# A minibinder against a LytR/AlgR family response regulator

The binder covers a patch of β-strands and adjoining loops, where aromatic and aliphatic side chains lie beside charged and polar ones. This surface belongs to a LytR/AlgR family response regulator transcription factor from an unclassified Algoriphagus.

Target sequence: MDNKKANTSAIHNNLFIRENGCLIKIKIDEIEFINTEDVNLKIYLKSKQYTLRNPVKDLMRKLPENQFKKVHKFYIVNLKNIETIKRTEIKINRVIIPLSRHYYNEISTSIKKQTISRNQIQ

Starting design, a helical minibinder of 90 residues: MSILEEIVEDILRALRKLNPDAFEQYISYFELQVKKEKGPATVEFRAFLRRILREAKAGKVDKKEAEKYVREIERRFRKVLKELEEEEEQ

Predicted structure:
């Protein structure tokens, strides 16, 4: 498969998943985080959640590479929907998501260009 | 604690509005915030919320039942908060 950023097209912001025999359209930007603890994946949007029976890798293939990051053994977050990042936790909506030290270093690097530097005397 | 209090307020609001989808979502948020099988109050609280959800999905919760459950959820949540505070002090 061509691995260039074909998923960067704005018109490809849709994911279709099968839940209970129905195909359900999900807007990728509306996904807040994914919990992978159970055999079935749980995909959380602001006010709705969906269950997907596919392996995590199948889901991640359909998502933009630079938008979704693993932050814990059981959590993948949408960087667009992060509200706060602390050393040990991320807040998205009403949920505090644990952030492992290993992933903190990676996520800090990936958002560095979007971080305002502290040049002010505090 | 303040995030759990916000989640429970959302649970109560969803129940008063008789909105089972929102009720289920906020129960799931609560469950993500607490570790499974922490203490008896939390375990019982989770089970109680899930029982109400099953009744709500079955169309068996009207406004009268919802107000009854709101009061019981508030009572049980106070026990949950106390239990979680004690665990954090460990």
């Amino acid at each position: 498969m061509d691995n260039k950023k074909a998923n960067t097209s704005a018109i490809h912001n849709n994911l279709f998943i099968r839940e209970n025999g129905c195909l359900i359209k999900i807007k990728i930007d509306e996904i807040e985080f994914i919990n992978t603890e159970d055999v079935n994946l749980k995909i959380y949007l602001k006010s709705k959640q969906y269950t997907l029976r596919n392996p995590v890798k199948d889901l991640m293939r359909k998502l933009p590479e630079n938008q979704f990051k693993k932050v814990h053994k059981f959590y993948i977050v949408n960087l667009k929907n992060i509200e706060t990042i602390k050393r040990t936790e991320i807040k998205i909506n009403r949920v505090i998501i644990p952030l492992s030290r290993h992933y903190y270093n990676e996520i800090s690097t990936s958002i560095k260009k979007q971080t305002i530097s502290r040049n002010q005397i505090q | 604690m303040s995030i759990l209090e916000e989640i429970v307020e959302d649970i109560l609001r969803a129940l008063r509005k008789l909105n089972p989808d929102a009720f289920e979502q906020y129960i799931s948020y609560f469950e993500l915030q607490v570790k499974k099988e922490k203490g008896p109050a939390t375990v019982e609280f989770r089970a109680f919320l899930r029982r109400i959800l099953r009744e709500a999905k079955a169309g068996k919760v009207d406004k009268k039942e919802a107000e009854k459950y709101v009061r019981e959820i508030e009572r049980r949540f106070r026990k949950v908060l106390k239990e979680l505070e004690e665990e954090e002090e460990q």

All structures and outcomes here come from computation, not from experiment. Each candidate mutates the running best, initially the starting design, and is compared with it. Target residues are labelled as such; all others belong to the binder.

## The contact faces of helices 1 and 2

Is the Tyr29Arg candidate predicted to bind more strongly or more weakly?

Result: Neither; it is about equal, and the mutation is not kept. On helix 2, Tyr29 rests against target Phe33, Tyr44, Asn93, Arg94 and Val95, and hydrogen bonds to target Asn93 and the backbone of target Leu45 and Lys46. Arginine retains only the packing against target Val95, but forms a salt bridge with target Glu32 and bonds to the backbone of target Leu45 and Asn93. Elsewhere, Glu6 pairs with target Arg94, and Gln25 loses its bond to the target Lys48 backbone. The new charge pairs may offset the lost aromatic packing.

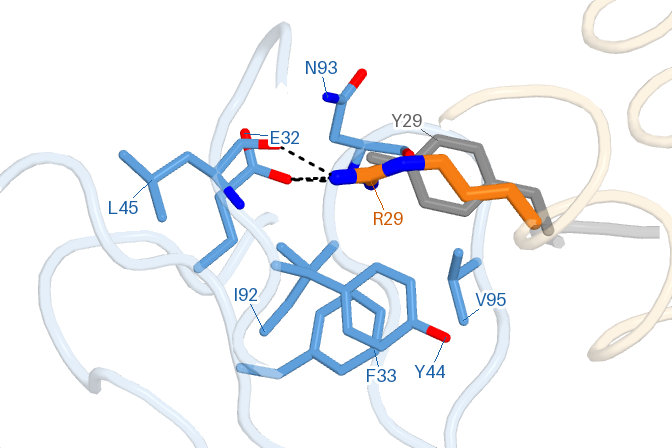
Tyr29Arg is shown with the old side chain in gray, the new one in orange and target residues, including Glu32, Leu45, Asn93 and Val95, in blue. Only one of the repeated predictions is pictured each time, with dashes for its possible hydrogen bonds; the description keeps to bonds found in a majority of the models.

Would you expect Glu6Leu to destabilise the binder–target complex?

Result: Yes, the complex is likely destabilised. Glu6, on helix 1, only grazes target Arg94, and the mutant cannot be placed reliably on the target. Removing a negative charge near that arginine may be the cost.

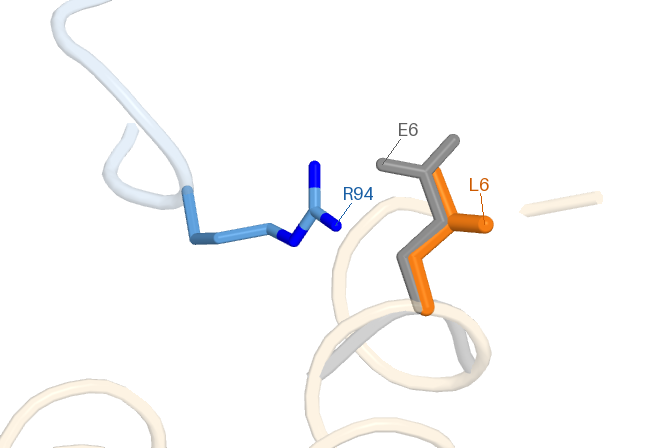
Glu6Leu is overlaid on the earlier design's pose beside target Arg94.

Is Ser28Phe expected to bind less well than the running best?

Result: Yes, it is predicted to bind more weakly. Ser28, on helix 2, hydrogen bonds to target Gln49. Phenylalanine cannot make that bond and is much bulkier, though without a dependable model of the mutant complex either explanation is tentative.

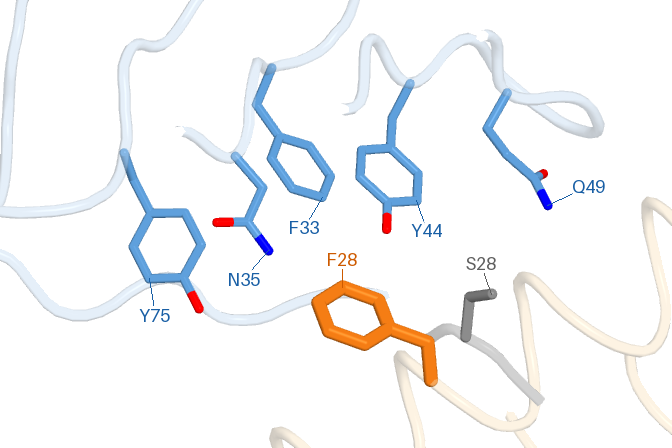
Ser28Phe is shown with target Phe33, Asn35, Tyr44, Gln49 and Tyr75.

Which word fits the predicted binding of Tyr29Trp: stronger or weaker?

Result: Weaker. No trustworthy binding arrangement emerges. Tryptophan is aromatic, but its broad, rigid ring may be unable to reach the target backbone around Leu45 as the tyrosine hydroxyl and the flexible arginine both do.

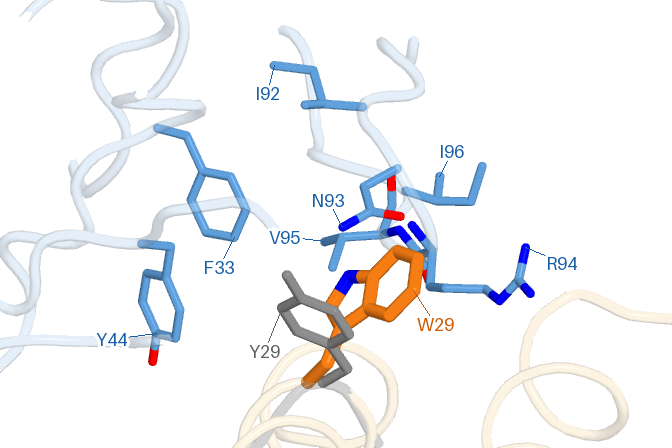
Tyr29Trp is overlaid on the earlier design's pose among target residues including Phe33, Tyr44, Asn93 and Val95.

Is Ser28Ala likely to destabilise the complex?

Result: Yes, a less stable complex is predicted. Alanine removes the hydroxyl that bonds to target Gln49, and the mutant's placement is uncertain. Since both a small and a large nonpolar replacement fare worse, the lost hydrogen bond is a more plausible common cause than crowding.

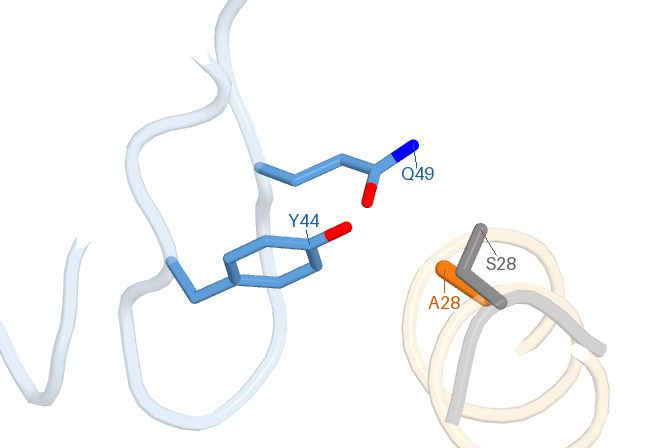
Ser28Ala is shown with target Tyr44 and Gln49.

## Helix 4, outside the contact face

Should Arg71Glu be expected to bind less well than the running best?

Result: No, predicted binding is comparable, and the starting design remains the running best. Neither residue at this helix 4 position makes lasting contact with the target, which probably explains why the charge reversal matters little.

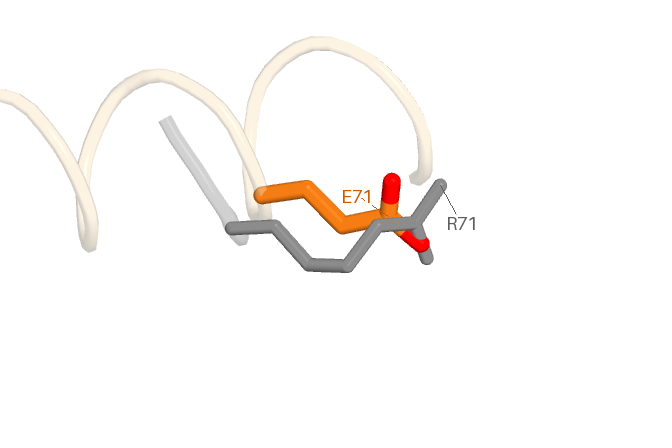
Arg71Glu is shown with no target residue close enough to draw.

## Across helices 1 and 2

Is predicted binding stronger or weaker for Glu6Leu + Tyr29Arg + Val34Thr?

Result: Weaker. Beforehand, Glu6 lies at the edge of target Arg94, Tyr29 is central to the interface, and Val34 on helix 2 has no persistent target partner. The new contacts cannot be modelled reliably. Glu6Leu is a reasonable suspect because it is unfavorable alone, but the threonine's effect is not isolated.

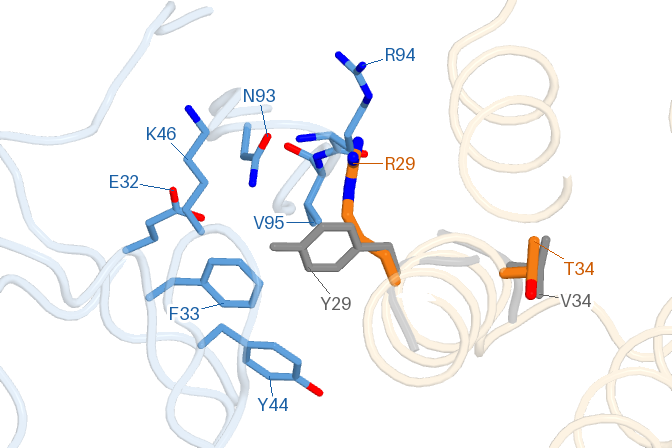
Tyr29Arg and Val34Thr are overlaid on the earlier design's pose, with target residues including Glu32, Phe33, Tyr44 and Arg94.

Would you expect Ile3Asn + Gln25Asn + Tyr29Arg to destabilise the complex?

Result: No, the complex is likely stabilised by a large margin, and this candidate becomes the running best. On helix 1, Asn3 keeps isoleucine's packing against target Arg94 and Ile96 and adds a hydrogen bond to the target Arg94 backbone. On helix 2, Gln25 bonds to the backbone of target Leu45, Lys48 and Gln49 and to the target Gln49 side chain. The shorter Asn25 bonds to the backbone of target Leu45 and Lys46, still lying against target Ser47 and Lys48.

Arg29 again trades much of tyrosine's packing for a salt bridge with target Glu32, and bonds to the backbone of target Leu45 and Asn93. Tyr26 gains a bond to the target Lys46 backbone, and Glu6 settles against target Arg94. These polar groups appear to suit the exposed backbone of the target's loops. Tyr29Arg alone is neutral, so the gain presumably needs one or both asparagines, perhaps together with the arginine.

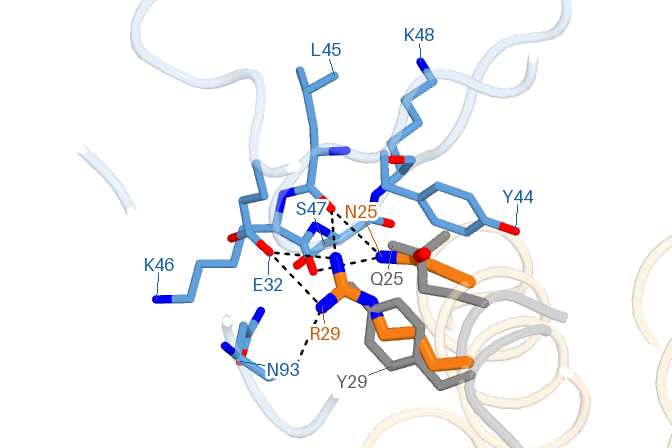
Tyr29Arg and Gln25Asn are shown with target residues including Glu32, Leu45, Lys46, Lys48 and Asn93.

## Helix 1 and the following loop, outside the contact face

Would Arg13Lys be expected to bind less well than the running best?

Result: No; it is predicted to bind better, and the mutation is carried forward. Both side chains at this helix 1 position are positive, and neither engages the target consistently. The contacts do not explain the gain.

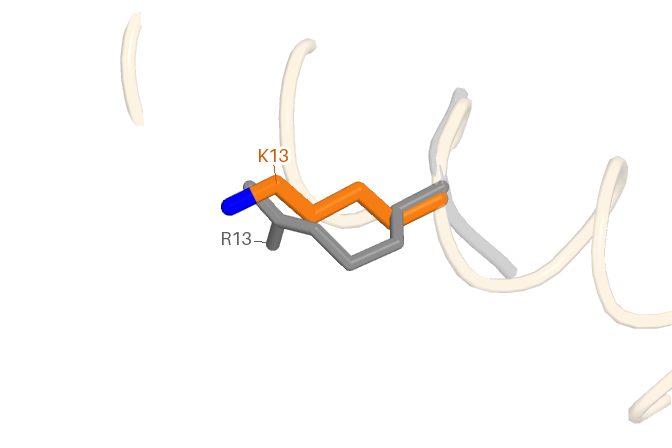
Arg13Lys is shown with no target residue within drawing range.

Pick the word for the predicted binding of Leu18Gly: stronger or weaker?

Result: Stronger, and Gly18 joins the running best. This loop position holds no regular target contact before or after. Glycine permits backbone angles that leucine disfavors and might ease the turn into helix 2, but that is conjecture.

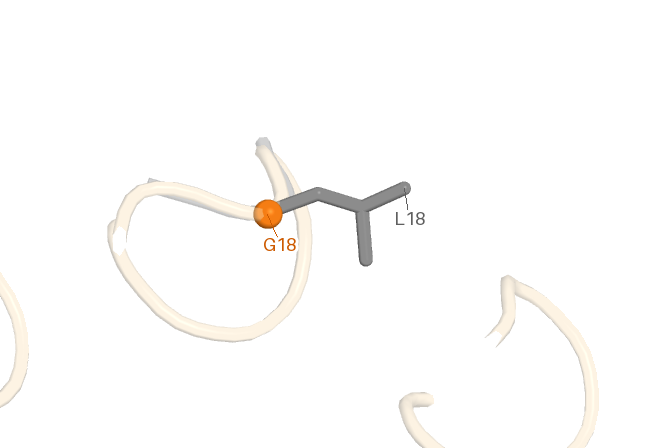
Leu18Gly is shown without target residues, as none lies near enough.

## Facing the target's basic loops

Would you expect Asn25Asp to destabilise the complex?

Result: Yes, it is likely destabilised severely. In the running best, Asn25 now bonds to the backbone of target Leu45 and Lys48. Aspartate still lies against target Ser47 and Lys48 but makes neither bond, and Tyr26 loses its bond to the target Lys46 backbone. Asparagine's amide can donate hydrogen bonds to backbone carbonyls, whereas the similarly sized carboxylate cannot. Donating seems to matter more here than complementing the nearby lysines.

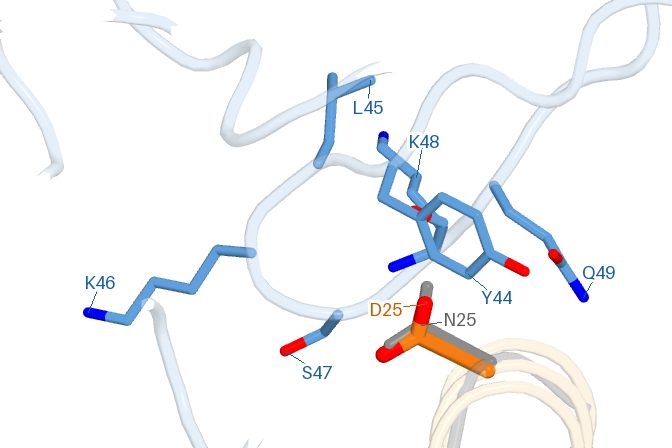
Asn25Asp is shown with the target stretch from Tyr44 to Gln49.

Made on the current running best, would Glu6Leu be expected to weaken binding?

Result: Yes, predicted binding is much weaker. Glu6 now forms salt bridges with target Lys91 and Arg94, and leucine keeps only the packing against that arginine. Asn3 gains contact with target Arg94, and Asn25 shifts a backbone bond from target Lys48 to Lys46. The penalty is larger than in the starting design, plausibly because the glutamate now has charge pairs to lose.

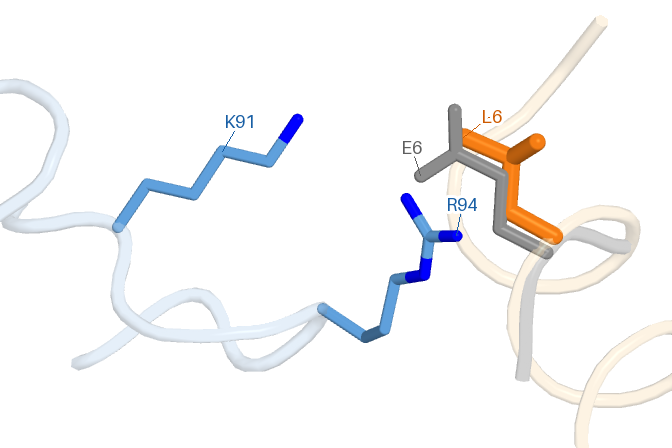
Glu6Leu is shown with target Lys91 and Arg94.

Does Asn25Lys + Tyr26Ala + Arg29Leu make modelled binding stronger or weaker?

Result: Far weaker. Lys25 takes over the salt bridge with target Glu32 and bonds to the backbone of target Leu45 and Lys46. Ala26 gives up tyrosine's bonds to target Asn93 and the target Lys46 backbone. Leu29 nestles against target Phe33, Tyr44 and Val95 but has none of arginine's polar contacts.

Elsewhere, Glu6 loses its salt bridges and Ile7 leaves target Arg94, although Asp10 gains packing there and Ser28 bonds to target Tyr44. The new contacts apparently cannot replace the disrupted polar network, and no single mutation can be blamed.

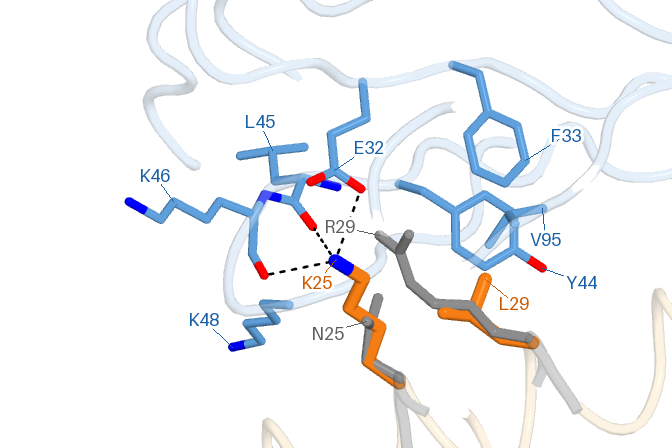
Asn25Lys and Arg29Leu are shown with target residues including Glu32, Phe33, Tyr44, Leu45 and Val95.

Is Glu6Gln + Glu24Lys + Asn25Asp likely to destabilise the complex?

Result: Yes, a large loss of stability is predicted. Neutral Gln6 touches target Arg94 without glutamate's salt bridges. On helix 2, Lys24 leans on target Gln49, which Glu24 scarcely reaches. Asp25 again loses asparagine's backbone bonds, and the Tyr26 bond to target Lys46 goes too. Asn25Asp alone causes a large drop, so the other mutations' shares are unclear.

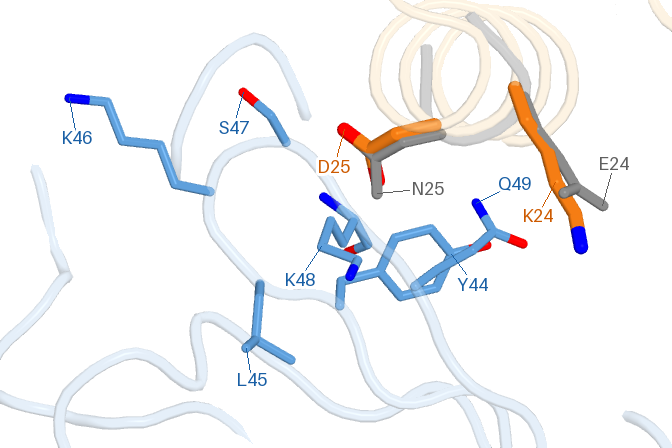
Asn25Asp and Glu24Lys are shown with target residues Tyr44 through Gln49.

Is the Asn3Asp candidate expected to bind less well than the running best?

Result: Yes, its predicted binding is weaker. Asn3 bonds to the target Arg94 backbone and touches target Ile96. Aspartate exchanges these for a salt bridge with target Lys91, while Glu6 loses its own bridge to that lysine. The new charge thus seems merely to take over an existing pairing.

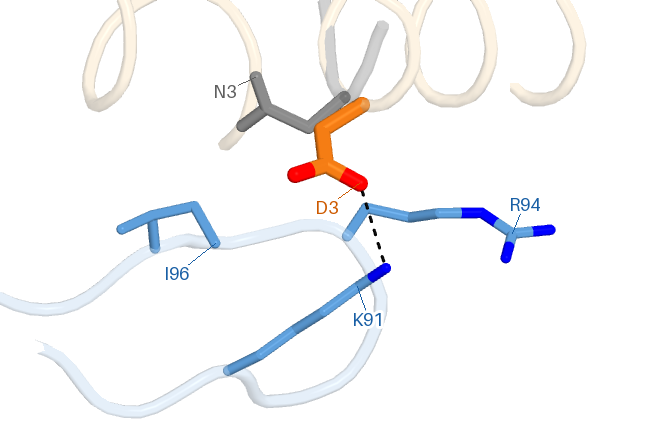
Asn3Asp is shown with target Lys91, Arg94 and Ile96.

## Helix 3, outside the contact face

Is binding predicted to be stronger or weaker with Arg46Lys in the binder?

Result: Weaker, so the arginine stays. Neither side chain at this helix 3 position maintains contact with the target, and the interface offers no explanation.

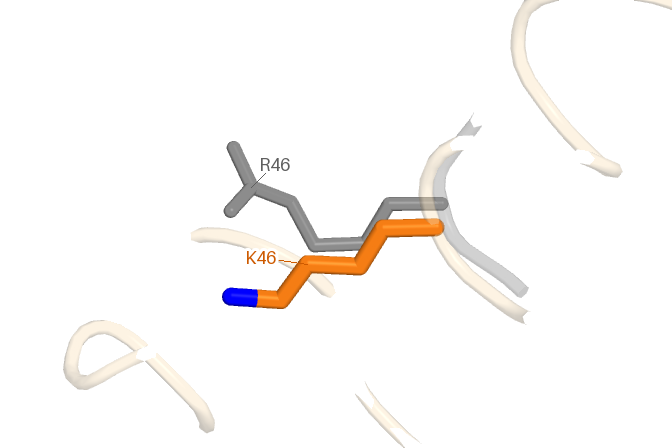
The binder's Arg46Lys is shown with no target residue near enough to include.

## The whole interface

The overall best design carries Ile3Asn + Arg13Lys + Leu18Gly + Gln25Asn + Tyr29Arg. It is predicted to bind far better than the starting design, and its interface is modelled with confidence.

Final sequence: MSNLEEIVEDILKALRKGNPDAFENYISRFELQVKKEKGPATVEFRAFLRRILREAKAGKVDKKEAEKYVREIERRFRKVLKELEEEEEQ

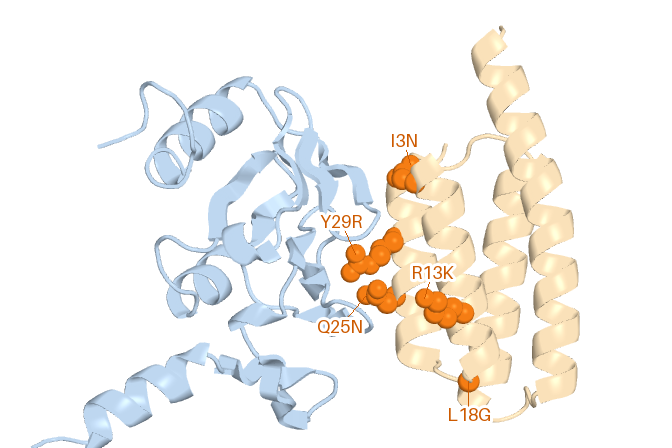
The final complex is shown with the target in pale blue, the binder in pale orange and the side chains that differ from the start as orange spheres.

On helix 1, the predictions favor acidic side chains at positions 6 and 10, both pairing with target Arg94 and Glu6 also with target Lys91. Ile7 supplies packing against the same arginine, and a neutral amide at position 3 reaches its backbone.

On helix 2, they favor hydrogen bond donors facing the target's loop backbone: Asn25, Tyr26 and Arg29, the last also pairing with target Glu32. A small hydroxyl at position 28 suits target Gln49. Leu32 covers target Phe33 and Tyr44, and Gln33 lies on target Val95 and Ile96, bonding to the latter's backbone. Asp21 pairs with target Lys48, and the Ala22 backbone bonds to that of target Ser47. Outside the interface, the binder's Lys13, Gly18 and Arg46 are preferred for reasons the contacts do not reveal.

The predictions argue against aspartate at positions 3 and 25 despite the target lysines nearby, against leucine at 6, alanine or phenylalanine at 28, and tryptophan at 29. Overall, they favor a binder that complements the target's charges while preserving hydrogen bonds to its backbone.